Our target is a DNA-binding ferritin-like protein from Bacilli.

Here is its sequence: MSELTIDEQYAAELKQSDIDHHVPTAGAMTNHILSNLMVAYVKLTQVKWYVKGPQSLALRTAYQRLLDQNVRQFAELGELLLDENQKPSSTTAELTKYSMLEENGAFKYQSADELVAATIKDFDTENLFVDRAIKLAEKETRPALAAWLVAYRGSNNRNIRELQAYLGNDARTGLEEEDEDDND

And here is our starting binder: MREKLREFVRREAGGDPEREEELYRIYTALALAVAEEFAKRPTGFIPPKEFRQRYRAAFPELVDSSLLKFWLFLYDGLTDEERERLYRELR

Folding the sequences together gives this model.
């Protein structure tokens, strides 16, 4: 009774992860964000590889910077979850399950403007989860996690503004307004 | 629990009473649809991507971000017991 096999240990982890992802915890909400970073890597790569048109070289350069940032953020957040005694998802199946980002191979045939607009919406949608994760990390007294998430929130907003400028837009064009109690 | 749903809807309505009543009807219908799907699952969990995809067509009054905010209300804002109580109170 004293030892679990590796399969039993993993089964227990999966059971606990499923429970945690419908309870308001900083660890679970942050794991959704980690999952989004993995899926976003693939989505950003699709744009970089397939974008066409007169701005394709500039967009390729911009998306490479987004990819470099994404790789650092994924690695940092995974380590931070471990530092907080959490168990970040570590298979592609789990990360795909907990991500809210949509993928479609057909999206590569969209115009450059459509691809950029979709990236903007992905970042903005991710911020819904980031805002909740910040509040949960503060509630649970996890200042290192909260600080990282706040910086990540700012990183997403910078990316949104820069991509919106490519479209000729102000930063919040076509995006939903922030909630009135976003500082509560 | 109806009160917690009403509070969520009030925030989404931005303080407009007519908008609040319209959204309350829409979100009540959505919560009941989710309750039906919840009952089919071992843990009741619907991943956020699947949630958005499943309800997008049936609730065209709600944009994608609104669906994800409601997902957060259900799975982040409520405990399992509160969520089940909400579903019972709405039926």
């Amino acid at each position: 009774m004293s030892e679990l096999t590796i399969d039993e240990q993993y089964a227990a982890e999966l059971k606990q992860s499923d429970i945690d992802h419908h309870v308001p915890t900083a660890g679970a909400m942050t794991n959704h964000i980690l999952s989004n970073l993995m899926v976003a890597y693939v989505k950003l790569t699709q744009v970089k590889w397939y974008v066409k048109g007169p701005q394709s070289l500039a967009l390729r350069t911009a998306y490479q910077r987004l990819l470099d940032q994404n790789v650092r953020q994924f690695a940092e957040l995974g380590e931070l979850l471990l530092d907080e005694n959490q168990k970040p998802s570590s298979t592609t199946a789990e990360l795909t399950k907990y991500s809210m980002l949509e993928e479609n191979g057909a999206f590569k045939y969209q115009s450059a403007d459509e691809l950029v607009a979709a990236t903007i919406k992905d970042f903005d949608t991710e911020n819904l989860f980031v805002d909740r994760a910040i509040k949960l990390a503060e509630k649970e007294t996890r200042p290192a996690l909260a600080a990282w998430l706040v910086a990540y929130r700012g990183s997403n907003n910078r990316n949104i503004r820069e991509l919106q400028a490519y479209l000729g837009n102000d930063a919040r064009t076509g995006l939903e307004e922030e909630d009135e109690d976003d500082n509560d | 629990m109806r009160e917690k749903l009403r509070e969520f809807v009030r925030r989404e309505a931005g303080g407009d009473p007519e908008r609040e009543e319209e959204l309350y009807r829409i979100y009540t219908a959505l919560a009941l649809a989710v309750a039906e799907e919840f009952a089919k699952r071992p843990t009741g969990f619907i991943p956020p991507k699947e949630f958005r995809q499943r309800y997008r067509a049936a609730f065209p009054e709600l944009v994608d971000s609104s669906l994800l905010k409601f997902w957060l209300f259900l799975y982040d804002g409520l405990t399992d017991e509160e969520r089940e109580r909400l579903y019972r109170e709405l039926r």

Every structure and outcome you'll meet is a computer prediction, with nothing measured at the bench.

## Mutant 1: F45Q

We begin with F45Q, in a binder loop where Phe45 rests against the target's His21, His22 and Tyr98. Looking at this swap, the predicted binding verdict is neutral, so the starting design remains the current lead.

Gln45 keeps only His21, adding a hydrogen bond to its backbone, while binder Thr43 loses its bond to target Asp18. Perhaps the new bond offsets the losses.

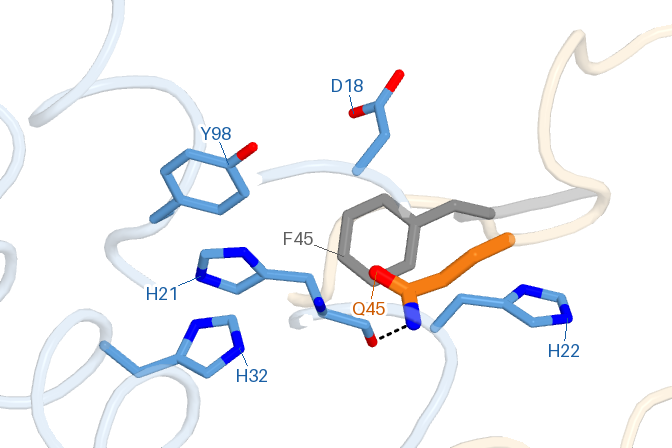
Here is F45Q, with the old side chain gray, the new one orange, and target residues including His21, His22 and Tyr98 blue. In every panel, a dashed line is a polar contact in that particular model; the text counts only contacts that most of the models share.

## Mutant 2: P48T and S66R

Next, P48T comes with S66R. The binder's Pro48, in helix 3, nestles against target His32, Met100 and Phe129, while its Ser66, in helix 4, grazes target Glu176. The way I see it, the pair is a large loss for predicted binding.

No reliable pose emerges. I suspect the proline's snug fit matters, but this mutant can't separate the swaps.

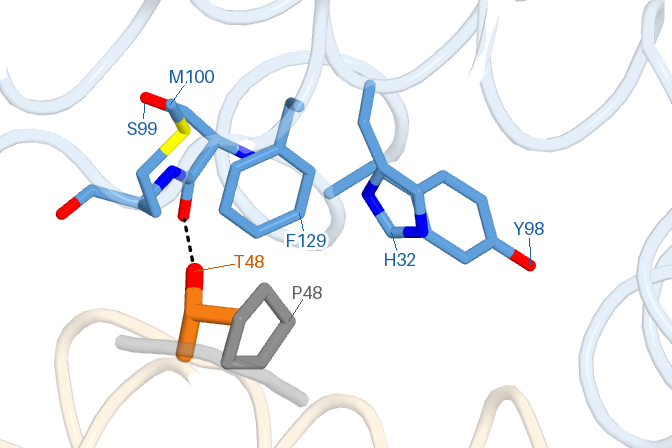
P48T appears among target His32, Met100 and Phe129.

## Mutant 3: D76I

In binder helix 4, D76I replaces an aspartate that touches target Met29 and forms a salt bridge with Arg132. Relative to the current lead, it makes a poorer predicted binder.

The placement is too uncertain to read contacts from. Either the lost charge or isoleucine's branched bulk could be responsible.

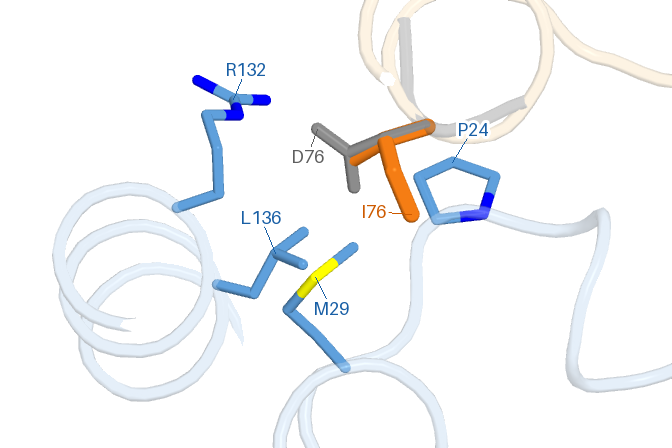
D76I is overlaid on the earlier design's pose, near target Met29 and Arg132.

## Mutant 4: R56E

R56E reverses a charge in binder helix 3, where Arg56 pairs with target Glu102. The modelled interaction keeps roughly the strength of the current lead, which stays in place.

Glu56 finds no lasting partner, and binder Lys49 trades its contact with target Glu102 for Ser99. This salt bridge seems dispensable.

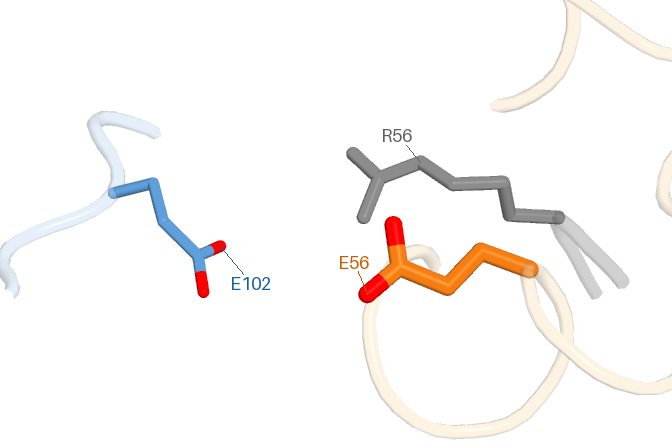
R56E is shown with target Glu102.

## Mutant 5: P48F

Now P48F, by itself, replaces the binder proline lying against target His32, Met100 and Phe129. There is reason to expect that it makes binding much weaker.

Again, the prediction can't settle on a pose. With both threonine and phenylalanine appearing in poor mutants, I infer that this site suits proline's compact, rigid ring.

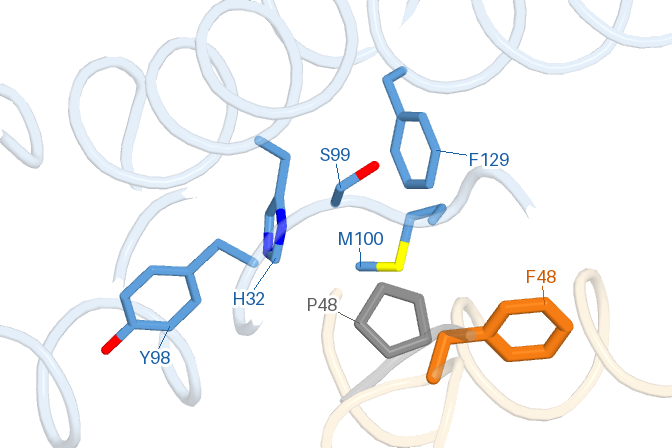
P48F is drawn with target His32, Met100 and Phe129.

## Mutant 6: K69T and D80L

K69T removes a helix 4 lysine that lies on target Leu128 and pairs with Glu176. Alongside it, D80L replaces a helix 5 aspartate that brushes target His22. Judged against the current lead, the predicted hold is neither firmer nor looser, and neither swap is kept.

Thr69 only skims Leu128, and Leu80 only skims His22. The lysine's salt bridge looks optional, unless the swaps offset each other.

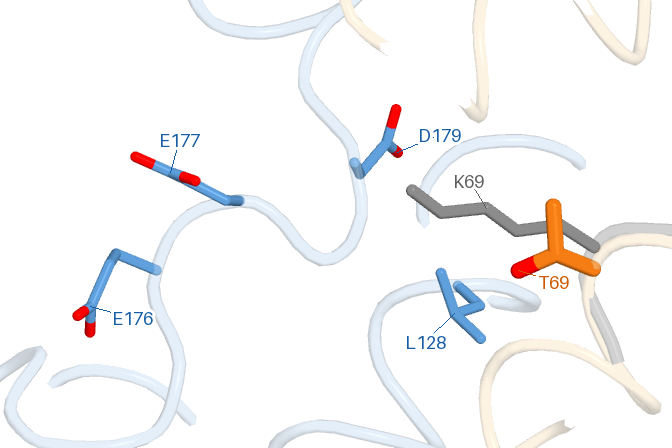
Here we see K69T with target Leu128 and Glu176.

## Mutant 7: S65R

Binder Ser65, in helix 4, hydrogen-bonds to target Glu176. Looking at S65R, the computed binding verdict is favorable, and this becomes the current lead.

Arg65 forms salt bridges with both target Asp124 and Glu176, and lies against Leu128. A long, positive side chain can span these acids, which probably outweighs the loss of binder Thr43's backbone bond to target His22 and some packing around target Glu102.

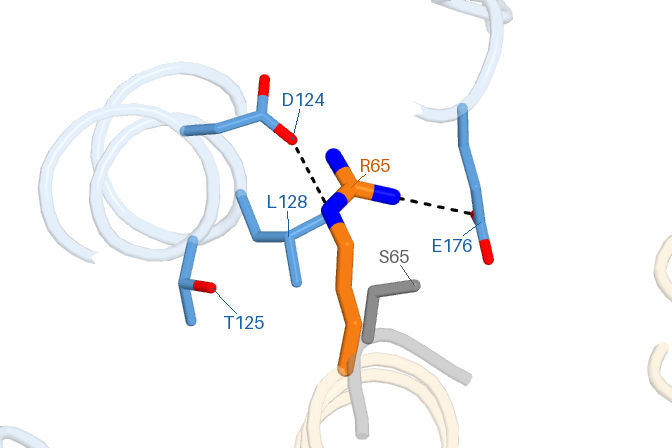
S65R appears beside target Asp124, Leu128 and Glu176.

## Mutant 8: P47D

P47D changes the loop proline just before binder helix 3, which leans on target Lys97. The way I see it, this is a loss for predicted binding.

You might expect aspartate to pair with that lysine, but it merely grazes target His21, His22 and His32. Binder Tyr75 also loses contact with His22. Proline may be holding the loop in a useful shape.

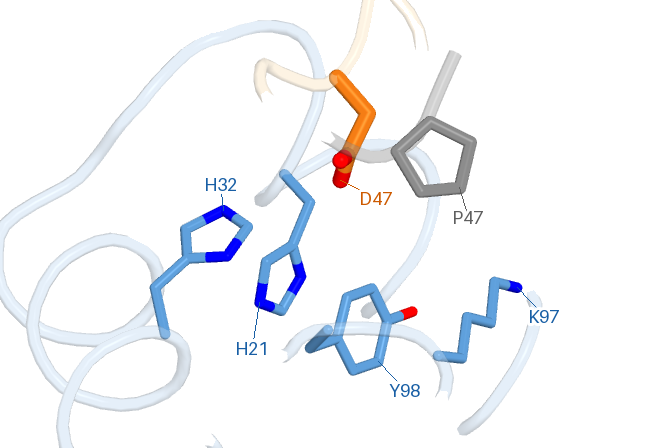
P47D is shown with target His21, His32 and Lys97.

## Mutant 9: D76G

D76G removes the helix 4 side chain that touches target Met29 and pairs with Arg132. Relative to the current lead, it makes a far better predicted binder, and it is carried forward with S65R.

Gly76 hydrogen-bonds to Arg132 through its backbone, and binder Lys49 and Arg52 regain packing against target Glu102. Isoleucine also removed the charge, so size is the likelier explanation: glycine may let the helix settle closer.

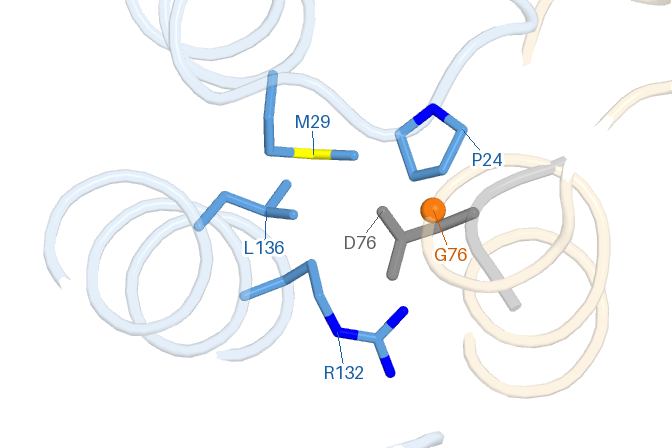
D76G is drawn near target Met29 and Arg132.

## Mutant 10: K69N and G76W

K69N and G76W both alter binder helix 4, where Lys69 contacts target Leu128 and Glu176, and Gly76 bonds to target Arg132. The modelled interaction loses a great deal of strength against the current lead.

Asn69 just brushes Leu128 and Arg132. Trp76 spreads over target Pro24, Thr25, Ala28, Met29 and Leu136, but binder Pro48 loses target Phe129, and binder Leu72 loses its backbone bond to Arg132. I suspect tryptophan props the interface apart, though asparagine may share the blame.

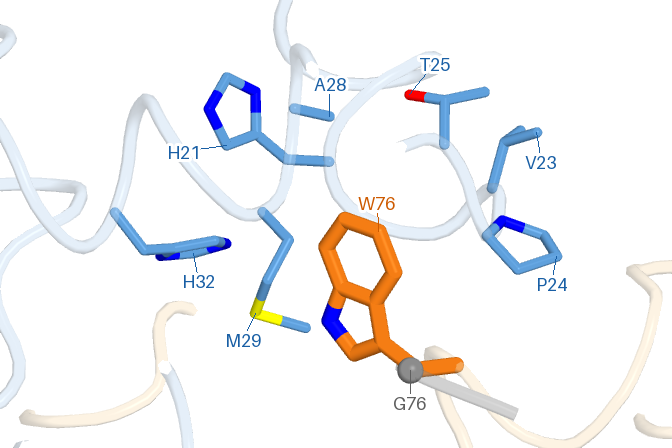
G76W appears with target residues including Pro24, Thr25, Ala28 and Met29.

## Mutant 11: R11K and L78Y

R11K changes a helix 1 residue that grazes target Asn183, and L78Y a loop residue that grazes target His22 and Pro24. There is reason to expect that binding is neither stronger nor weaker, so the current lead stands.

Lys11 bonds to the backbone of target Glu180 and touches Asp182, while Tyr78 stays marginal. Both positions seem peripheral.

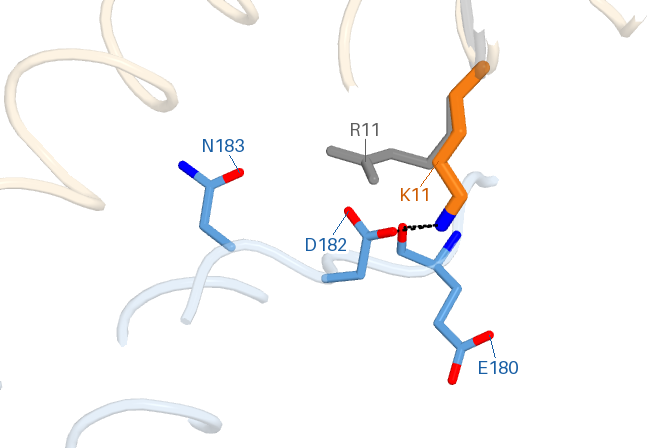
Here is R11K with target Glu180, Asp182 and Asn183.

## Mutant 12: R52V

R52V removes a helix 3 arginine that bonds to the backbone of target Met100 and forms a salt bridge with Glu102. Judged against the current lead, the computed hold is about as firm, and the swap isn't kept.

Val52 makes no persistent contact with the target. The contacts don't explain why that costs so little.

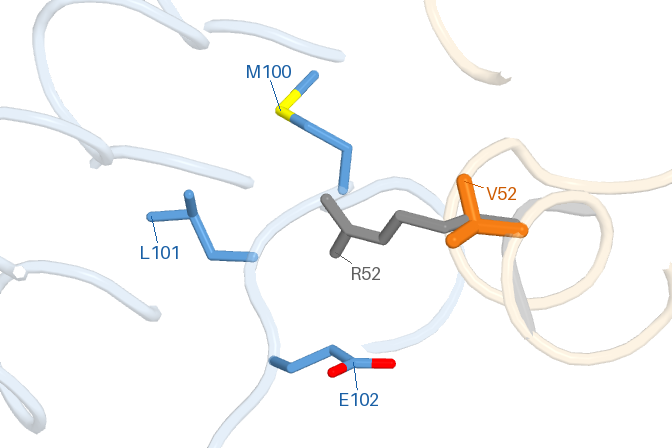
R52V is shown beside target Met100, Leu101 and Glu102.

## Mutant 13: Y75K

Binder Tyr75, in helix 4, rests on target His22. Looking at Y75K, the predicted binding verdict is unfavorable.

Lys75 still touches His22 and even hydrogen-bonds to it. Other contacts appear elsewhere, but binder Leu72 stops packing against target Arg132. The aromatic ring may seat this helix better than a flexible lysine does.

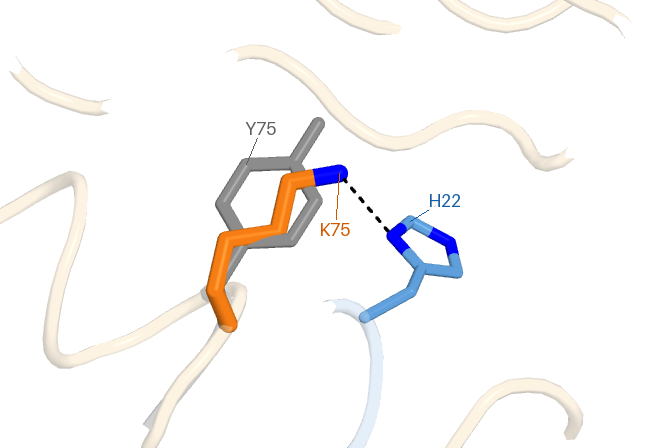
Y75K is drawn with target His22.

## Mutant 14: F38E and D80P

F38E changes a helix 2 residue with no regular target contact. D80P changes the helix 5 aspartate, which by now hydrogen-bonds to target His22. The way I see it, the pair is a gain for predicted binding, and both join the current lead.

Pro80 sits against target His22 and Val23, while Glu38 only brushes His22. Binder Pro48 and Lys49 pick up target Tyr98 and Ser99, respectively. Proline's ring may suit the target's loop, but neither swap is tested alone.

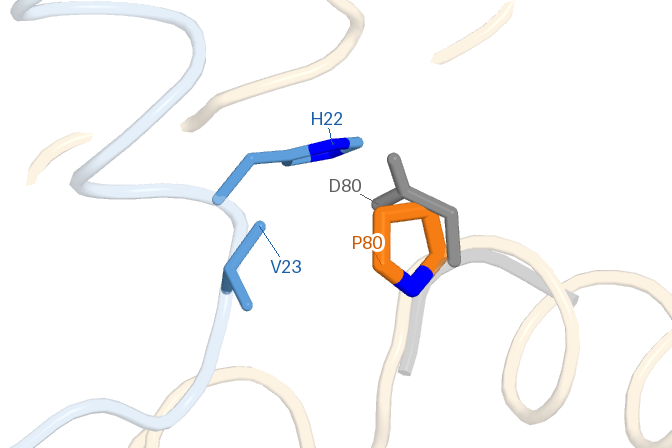
D80P appears next to target His22 and Val23.

## Mutant 15: G44K

G44K adds a side chain to a binder loop glycine that lightly touches target His22. Relative to the current lead, it makes an equivalent predicted binder and is left behind.

Lys44 makes a backbone hydrogen bond to His22, so the side chain itself seems to add little.

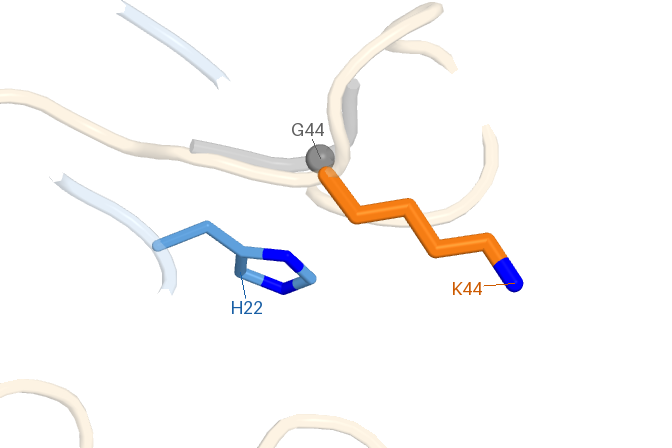
G44K is shown with target His22.

## What this target wants

The best design carries F38E, S65R, D76G and D80P. It is predicted to bind far better than the start, with a confidently modelled interface.

Here is its sequence: MREKLREFVRREAGGDPEREEELYRIYTALALAVAEEEAKRPTGFIPPKEFRQRYRAAFPELVDRSLLKFWLFLYGGLTPEERERLYRELR

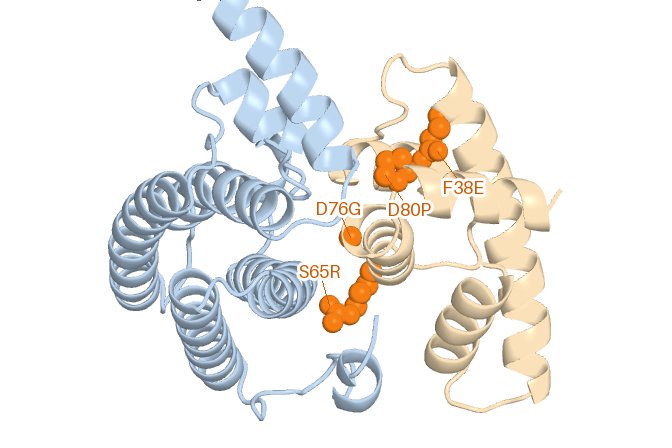
The whole final complex has the target in pale blue and the binder in pale orange, with side chains that differ from the start as orange spheres.

So what should you take home? Along binder helix 4, the predictions favor a long, positive arginine at 65, reaching target Asp124 and Glu176, an aromatic tyrosine at 75 against target His22, and tiny glycine at 76 beside target Arg132. Binder Trp71 and Leu72 supply hydrophobic packing around target Phe129, though neither is varied here.

They also favor compact prolines at binder positions 47 and 48, against target Lys97 and the His32, Met100 and Phe129 patch, and Pro80 together with Glu38. Individual salt bridges from binder positions 52 and 56, and perhaps 69, appear negotiable. On these predictions, avoid replacing Pro47 or Pro48, trading Tyr75 for lysine, or putting bulk at 76.